Editing a Minibinder Against a Nitrososphaera PIN Domain Protein

The surface covered by the binder is mostly helical, with aromatic and aliphatic side chains set among polar and charged ones. It belongs to a putative nucleic acid-binding protein from Nitrososphaera that contains a PIN domain. A 67-residue minibinder lies against it, using its second helix.

Target sequence: MQQPDRFVLDASVAAKWFNNESLTDKAIEVRDAFVQGKIRLLAPAQMVYEVGNSIWKNKAWIAEAENAMNAISNLIDMEIESMQLNQEMAMDAMKIARDHSITFYDAAYIALADHFDATLISADDEILAKTKNKSRKENKEKPLMSIMHLKDFQI

Starting binder sequence: SLAEEVIKLEEEIVKLFNEVIEKLEKKLEKNKLDEYQAMLIEMKIANYKRRRFKVFEFFEEILEALQ

The predicted pose of the binder on its target:
Amino acid sequence: MQQPDRFVLDASVAAKWFNNESLTDKAIEVRDAFVQGKIRLLAPAQMVYEVGNSIWKNKAWIAEAENAMNAISNLIDMEIESMQLNQEMAMDAMKIARDHSITFYDAAYIALADHFDATLISADDEILAKTKNKSRKENKEKPLMSIMHLKDFQI
Amino acid sequence: SLAEEVIKLEEEIVKLFNEVIEKLEKKLEKNKLDEYQAMLIEMKIANYKRRRFKVFEFFEEILEALQ
């Protein structure tokens, strides 16, 4: 049986499940594909912290503490595969962060995707801008990092 | 046969998931919920649907092992 494609889920995408923003409909398509077993989702362990903070920053969620508690509980209940960085991935993330001038947090998503031959789905325009053109100009033989903008997601 | 008993058990478990999902879907349709309450119910439905998919996946593995 052929395995479904693997994606690494950026917090910018998962947060749209809890905050009605641009591209929330595409983020729900990703969620529905995962729910139906059409794709696999991975994330670094930090993803939950980032989404939890976005819920905390939303005054409508925190107006009732029980709502905010239920929101983060629902994210955990999805049981998206949560990964700690190992030594190799952490070293790779540092190199990626330096090479592309992004944070270590953002580079961790890319390092995880590279390690598992997965595609990072992100709605963070800055990450996409800082990663898309440098490898083409500097090294024609080096494979491009597999990063997809959420707007381009299709089943 | 053992395979037939496994399929019957799967059907019983899936029926329970379907009943919970249906109750939540009706709650979403019938109640006047604010946006955030609706989001919570929608995520809960998605989580039960994911677990139902995991049930199908698990029983598929068992049935393959019985062949």
């Amino acid at each position: 049986m052929q395995q479904p494609d693997r994606f690494v889920l950026d917090a910018s995408v998962a947060a749209k499940w809890f905050n009605n923003e641009s591209l929330t409909d595409k983020a729900i398509e990703v969620r529905d594909a995962f729910v139906q077993g059409k794709i696999r989702l991975l994330a670094p362990a930090q993803m939950v912290y980032e989404v939890g903070n976005s819920i905390w920053k939303n005054k409508a969620w925190i107006a009732e503490a029980e709502n905010a508690m239920n929101a983060i509980s629902n994210l955990i209940d999805m049981e998206i595969e949560s990964m700690q960085l190992n030594q190799e991935m952490a070293m790779d993330a540092m190199k990626i962060a330096r090479d592309h001038s992004i944070t270590f947090y953002d580079a961790a998503y890319i390092a995880l995707a590279d390690h598992f031959d997965a595609t990072l789905i992100s709605a963070d325009d800055e990450i996409l801008a800082k990663t898309k053109n440098k490898s083409r100009k500097e090294n024609k033989e080096k494979p491009l990092m597999s990063i997809m903008h959420l707007k381009d997601f299709q089943i | 046969s053992l395979a037939e008993e496994v399929i019957k058990l799967e059907e019983e478990i899936v029926k329970l998931f379907n009943e919970v999902i249906e109750k939540l879907e009706k709650k979403l349709e019938k109640n006047k919920l604010d946006e955030y309450q609706a989001m919570l119910i929608e995520m809960k439905i998605a989580n039960y649907k994911r677990r139902r998919f995991k049930v199908f996946e698990f029983f598929e593995e068992i049935l393959e092992a019985l062949q």

All structures and binding effects here come from evaluating computer-modelled interfaces, not from measurement. Each mutant is made from, and compared with, the baseline: the best design so far, initially the starting sequence. Edits always refer to the binder's second helix.

1. The first mutant combines Y36N, R50G and R51D. Y36 rests on target A60 and W61 and hydrogen-bonds to N58; R50 lies against target F34 and V35 and bonds to the F34 backbone; R51 bonds to the target's D77 backbone and pairs with E79. The predicted result is a large regression from the baseline. No reliable bound arrangement emerges, and the three edits cannot be judged separately.

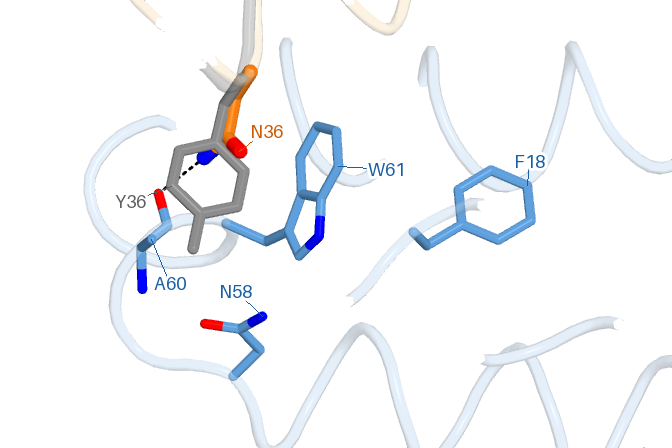
Y36N near target F18, N58, A60 and W61, with the old side chain gray, the new one orange and target residues blue. Only one of the repeated predictions is pictured each time, with dashes for its possible hydrogen bonds; a bond that most other predictions lack is treated as absent in the text.

2. R50Q alone replaces the arginine that reaches the backbone of target F34. Predicted binding deteriorates sharply. Again the model cannot place the binder with confidence. Glutamine can donate hydrogen bonds, but it is shorter and uncharged, so reach or charge probably matters here.

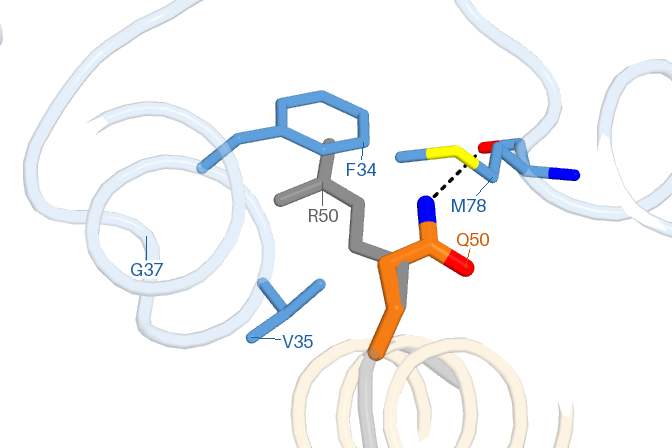
R50Q near target F34, V35, G37 and M78.

3. E60K reverses the charge of a residue that only grazes target M1. Against the baseline, it is predicted to leave binding about the same. Lysine makes equally faint contact, suggesting that this position is too peripheral to matter. The edit is not kept.

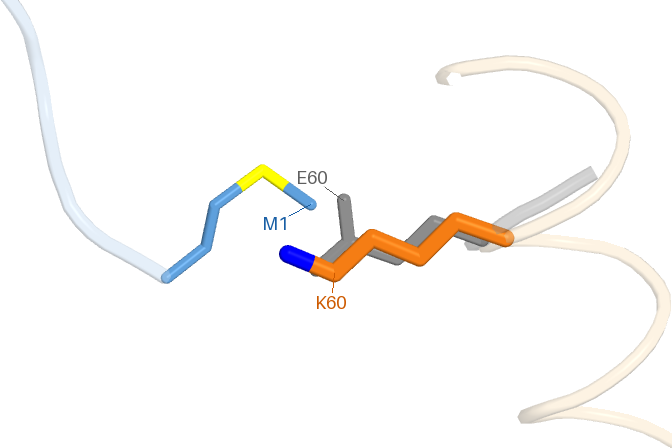
E60K near target M1.

4. R50M puts a long nonpolar chain in place of the arginine on target F34 and V35. Relative to the baseline, the mutant is predicted to be a far poorer binder. Methionine touches target V35 and M78 but cannot donate the backbone hydrogen bond. Hydrophobic contact alone appears insufficient.

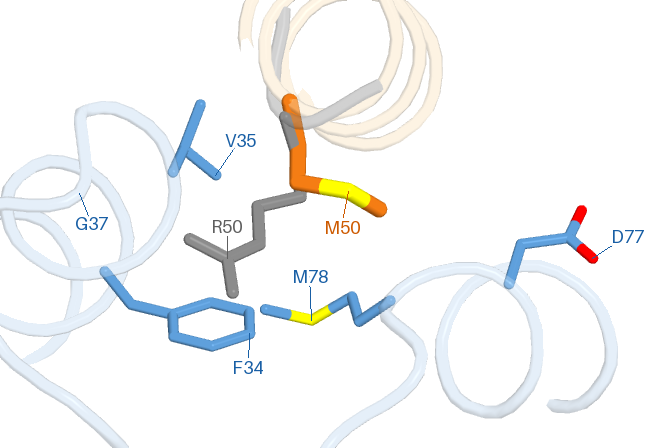
R50M near target F34, V35, G37, D77 and M78.

5. F53N removes a ring that lies over target Q36 and G37. With this edit, the modelled interaction is undermined. Asparagine finds no lasting contact. Binder R50 and R51 gain polar partners around target D77 to E79, but R50 loses its F34 bond, and binder M43 and A46 lose target W17 and R31, respectively. The ring may hold the helix in register.

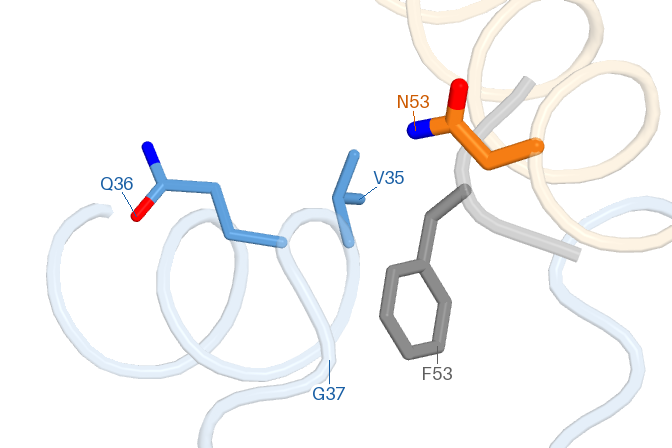
F53N near target V35, Q36 and G37.

6. L40Y enlarges a residue nestled among target W61, N67, N70 and A71, with a backbone hydrogen bond to N74. The prediction is a regression from the baseline. Tyrosine touches only target N70 and N74. Although binder R51 gains a salt bridge to target D77, binder Y36, M39 and M43 each lose a contact, as though the bulky ring props the helix away.

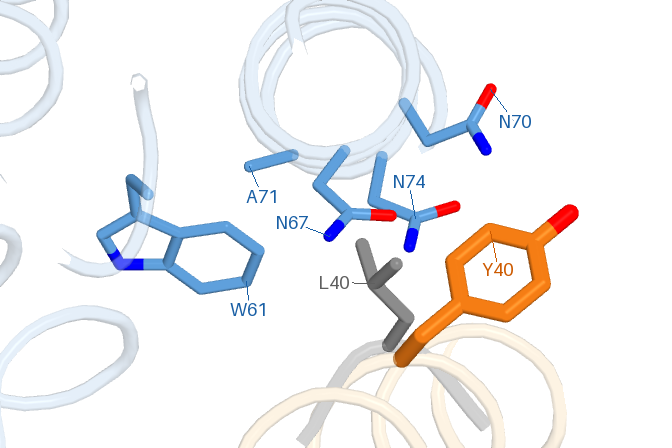
L40Y near target W61, N67, N70, A71 and N74.

7. L40F, A46G and R51N alter the leucine beside target W61, the alanine against target R31 and the arginine paired with target E79. Predicted binding falls steeply. No dependable complex is obtained. Crowding, a helix loosened by glycine and the lost charge are all plausible causes, but none is isolated.

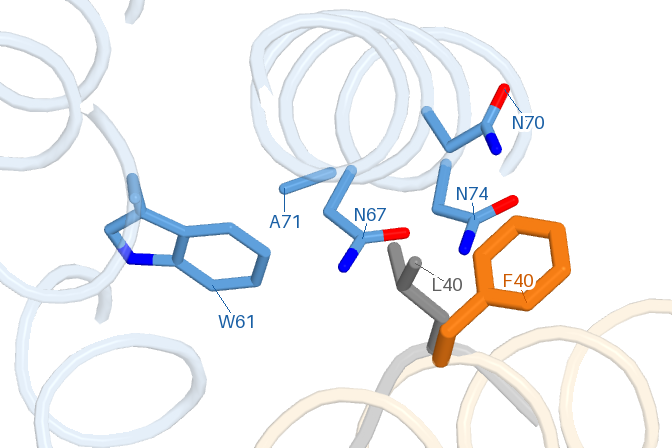
L40F near target W61, N67, N70, A71 and N74.

8. K49D replaces a lysine that just brushes target V35. Against the baseline, it is predicted to leave a much poorer binder. Aspartate actually packs against that valine, so the contacts do not explain the loss. Its negative charge or its low helix propensity may be responsible.

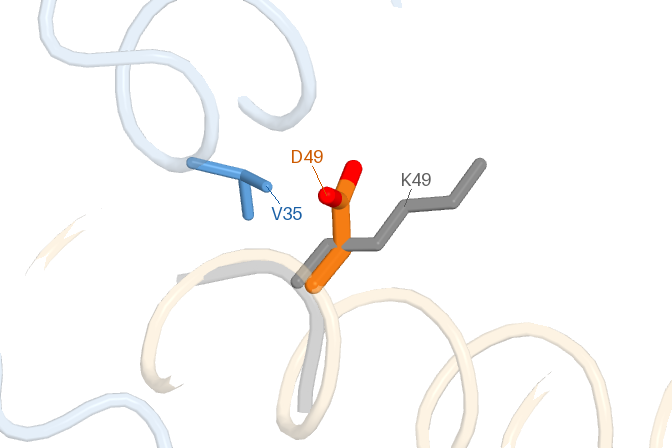
K49D near target V35.

9. M39L substitutes a branched chain for a methionine spanning target F18, N19, N20 and W61. The mutant is predicted to be roughly equivalent to the baseline and is not kept. Leucine retains only target W61, and binder Y36 loses its bond to target N58. The lost contacts apparently contribute little.

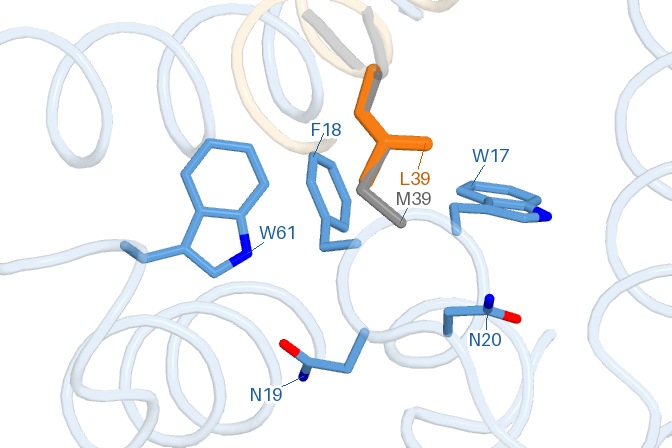
M39L near target W17, F18, N19, N20 and W61.

10. K49R exchanges one positive residue for another at the fringe of target V35. The modelled interaction is essentially undisturbed. Arginine also only skims the valine, and probably preserves whatever lysine supplies through charge or helix stability. The baseline keeps lysine.

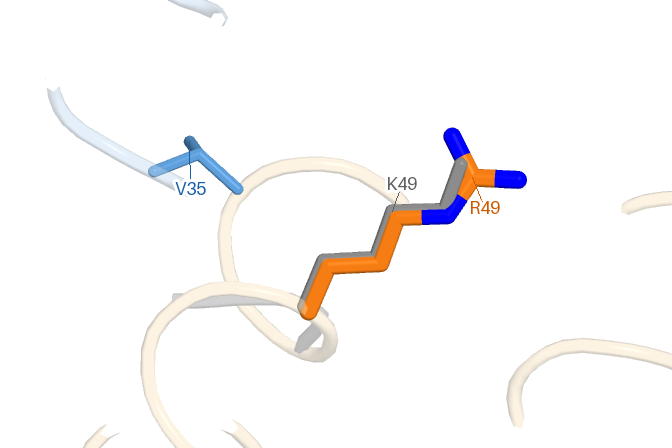
K49R near target V35.

11. L40I reshapes, without enlarging, the side chain among target W61, N67, N70 and A71. The prediction is no real change from the baseline, which stands. Isoleucine keeps every contact except target A71, while binder E35 loses a hydrogen bond to target N20. The site seems to accept either aliphatic shape.

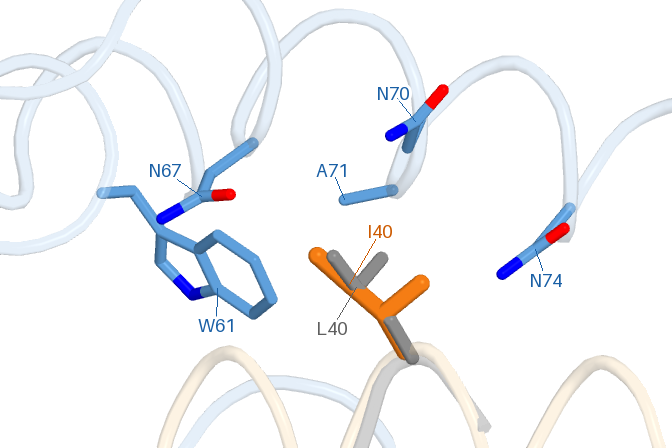
L40I near target W61, N67, N70, A71 and N74.

12. K49E places glutamate where lysine lightly meets target V35. Predicted binding deteriorates, though less than with aspartate. The contact remains marginal and offers no explanation. Both acids do worse than both bases, which suggests a charge effect; glutamate's greater preference for helices could explain its smaller penalty.

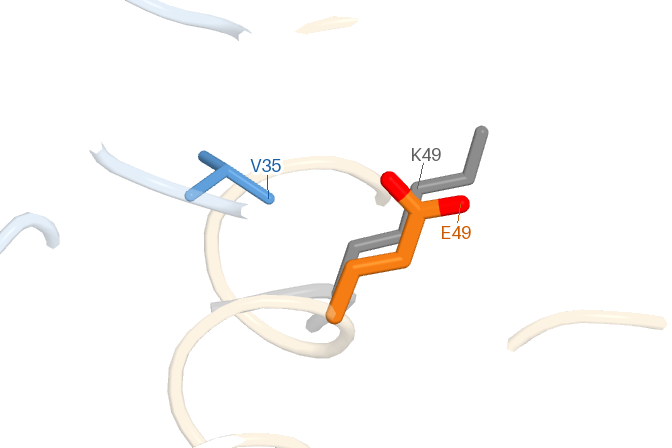
K49E near target V35.

13. M43F introduces a ring where methionine sits among target W17, F18, R31, N74 and M78. Against the baseline, it is predicted to give a better binder. Phenylalanine keeps all five contacts and adds target L75. A larger, more rigid side chain probably fills this aromatic-lined pocket more completely. M43F enters the baseline.

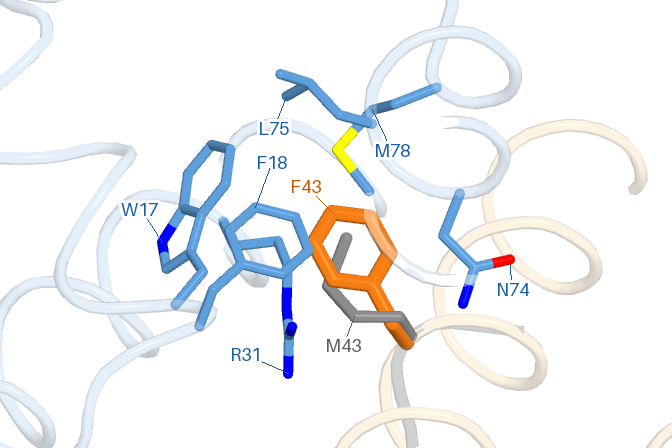
M43F near target W17, F18, R31, N74, L75 and M78.

14. Y36W enlarges the ring that, in the current baseline, rests on target A60 and W61. The mutant is predicted to be a far poorer binder. Tryptophan keeps only target A60, and binder F43 loses target L75. The double ring may fit badly enough to disturb packing farther along the helix.

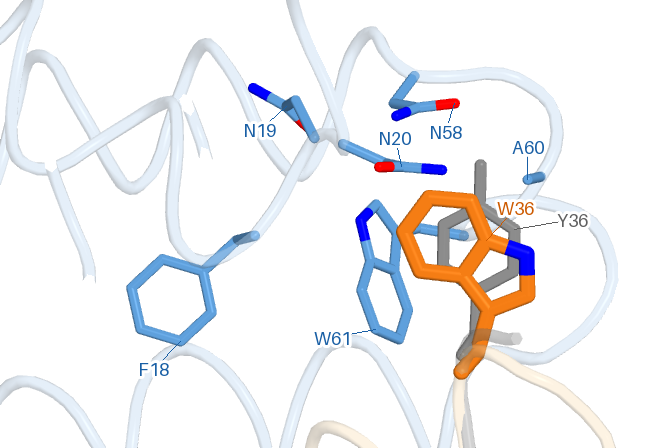
Y36W near target F18, N19, N20, N58, A60 and W61.

15. Y36Q, L40V and K44R change the tyrosine on target A60 and W61, the leucine between target W61 and N74, and a lysine that grazes target N74. Together, they reinforce the modelled interaction. Binder Q36 adds target N67; V40 keeps target W61, N70 and the backbone bond to N74; R44 brushes target N70 and N74. The binder's E35 bond to target N20 and F43 contact with target L75 are absent. Smaller side chains may seat the helix better, but no single edit can be credited. All three are carried forward.

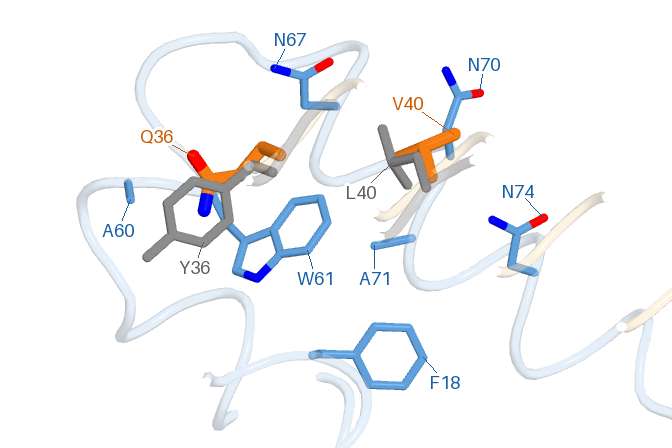
L40V and Y36Q near target F18, A60, W61, N67, N70, A71 and N74.

16. M39L is now applied to a baseline whose methionine touches target F18 and W61. Predicted binding holds steady. Leucine again contacts only W61, supporting the inference that the F18 contact is dispensable at this position. Methionine stays.

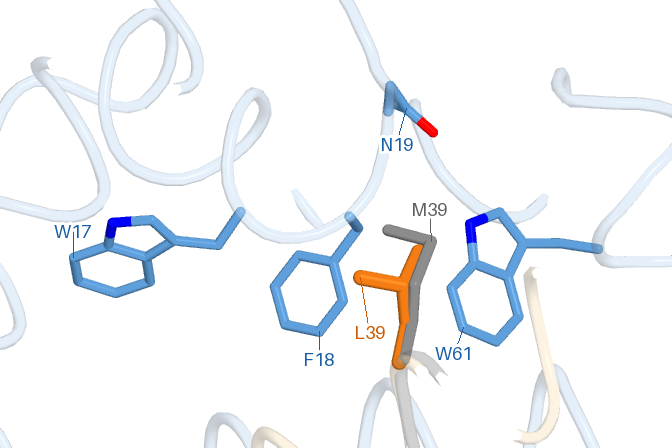
M39L near target W17, F18, N19 and W61.

17. N47V replaces an asparagine that bonds to the backbone of target N74 and lies against D77 and M78. Against the baseline, it is predicted to yield a better binder. Valine gives up the hydrogen bond but packs on all three, and binder R44 gains a hydrogen bond to target N74 and a salt bridge to D77. Nonpolar packing and the newly engaged arginine probably outweigh the lost bond. N47V joins the baseline.

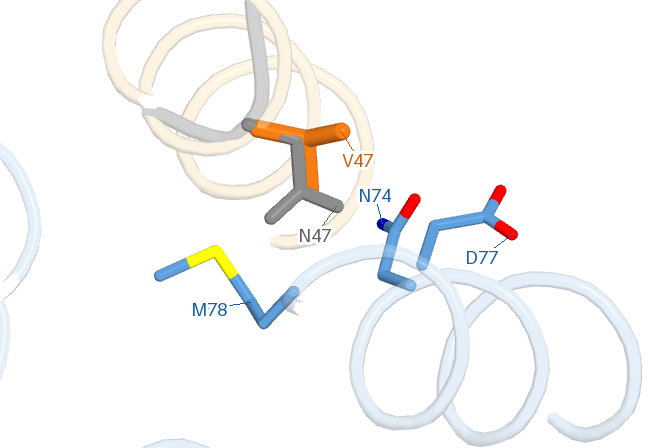
N47V near target N74, D77 and M78.

18. Q37E, V47L and R50K alter a glutamine that skims target N67, the valine on target N74, D77 and M78, and the arginine bonded to target F34. The mutant is predicted to be a much poorer binder. Positions 37 and 47 keep their contacts, while binder K50 bonds to the backbone of target M78 instead of F34. That shift fits the earlier losses at position 50, although the other edits may contribute.

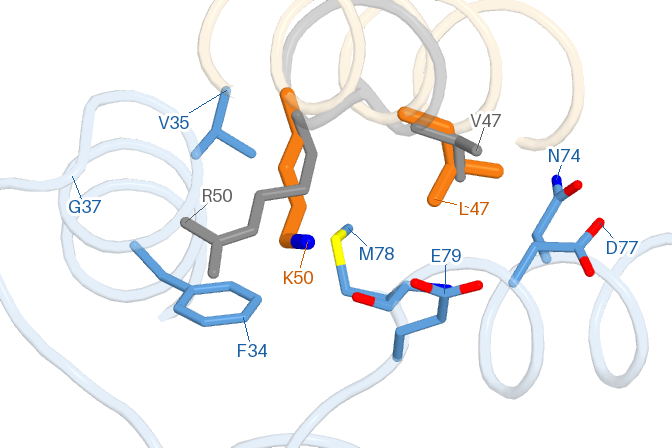
R50K and V47L near target F34, V35, G37, N74, D77, M78 and E79.

19. Q36Y restores tyrosine in place of the binder glutamine on target A60, W61 and N67. The modelled interaction is largely undisturbed. Tyrosine touches A60 and W61, and binder V40 picks up target N67. The earlier three-edit gain therefore probably owes more to L40V, K44R or both. Glutamine stays.

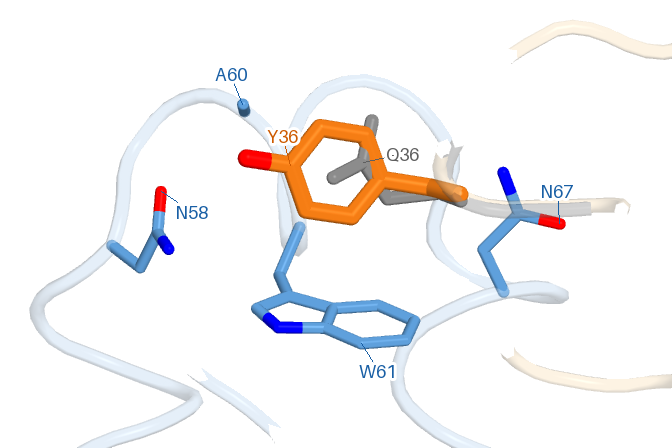
Q36Y near target N58, A60, W61 and N67.

The best design is mutant 17, which carries Y36Q, L40V, M43F, K44R and N47V. It is predicted to bind far better than the starting design, with a confidently modelled interface.

Final binder sequence: SLAEEVIKLEEEIVKLFNEVIEKLEKKLEKNKLDEQQAMVIEFRIAVYKRRRFKVFEFFEEILEALQ

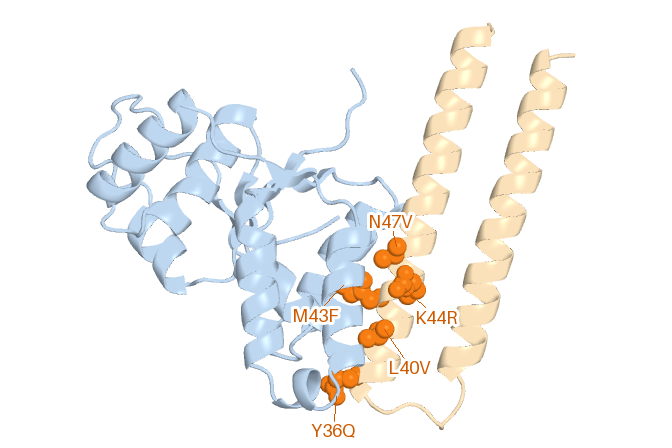
The whole final complex, with the target pale blue, the binder pale orange and side chains that differ from the start as orange spheres.

For this target, the predictions favor a helix with a nonpolar center: phenylalanine at binder position 43 against target W17, F18 and M78, valine at 47 beside target M78, and a compact aliphatic residue at 40 against target W61. Position 39 accepts methionine or leucine, and 36 accepts glutamine or tyrosine.

Around that center, they favor R50 bonded to the backbone of target F34, F53 over target Q36 and G37, and lysine or arginine at 49. In the final model, binder R44 and R51 also pair with target D77, while binder E42 and A46 meet target R31, although none of these is tested alone. The predictions argue against tryptophan at 36, tyrosine at 40, acids at 49, asparagine at 53 and giving up the arginine at 50.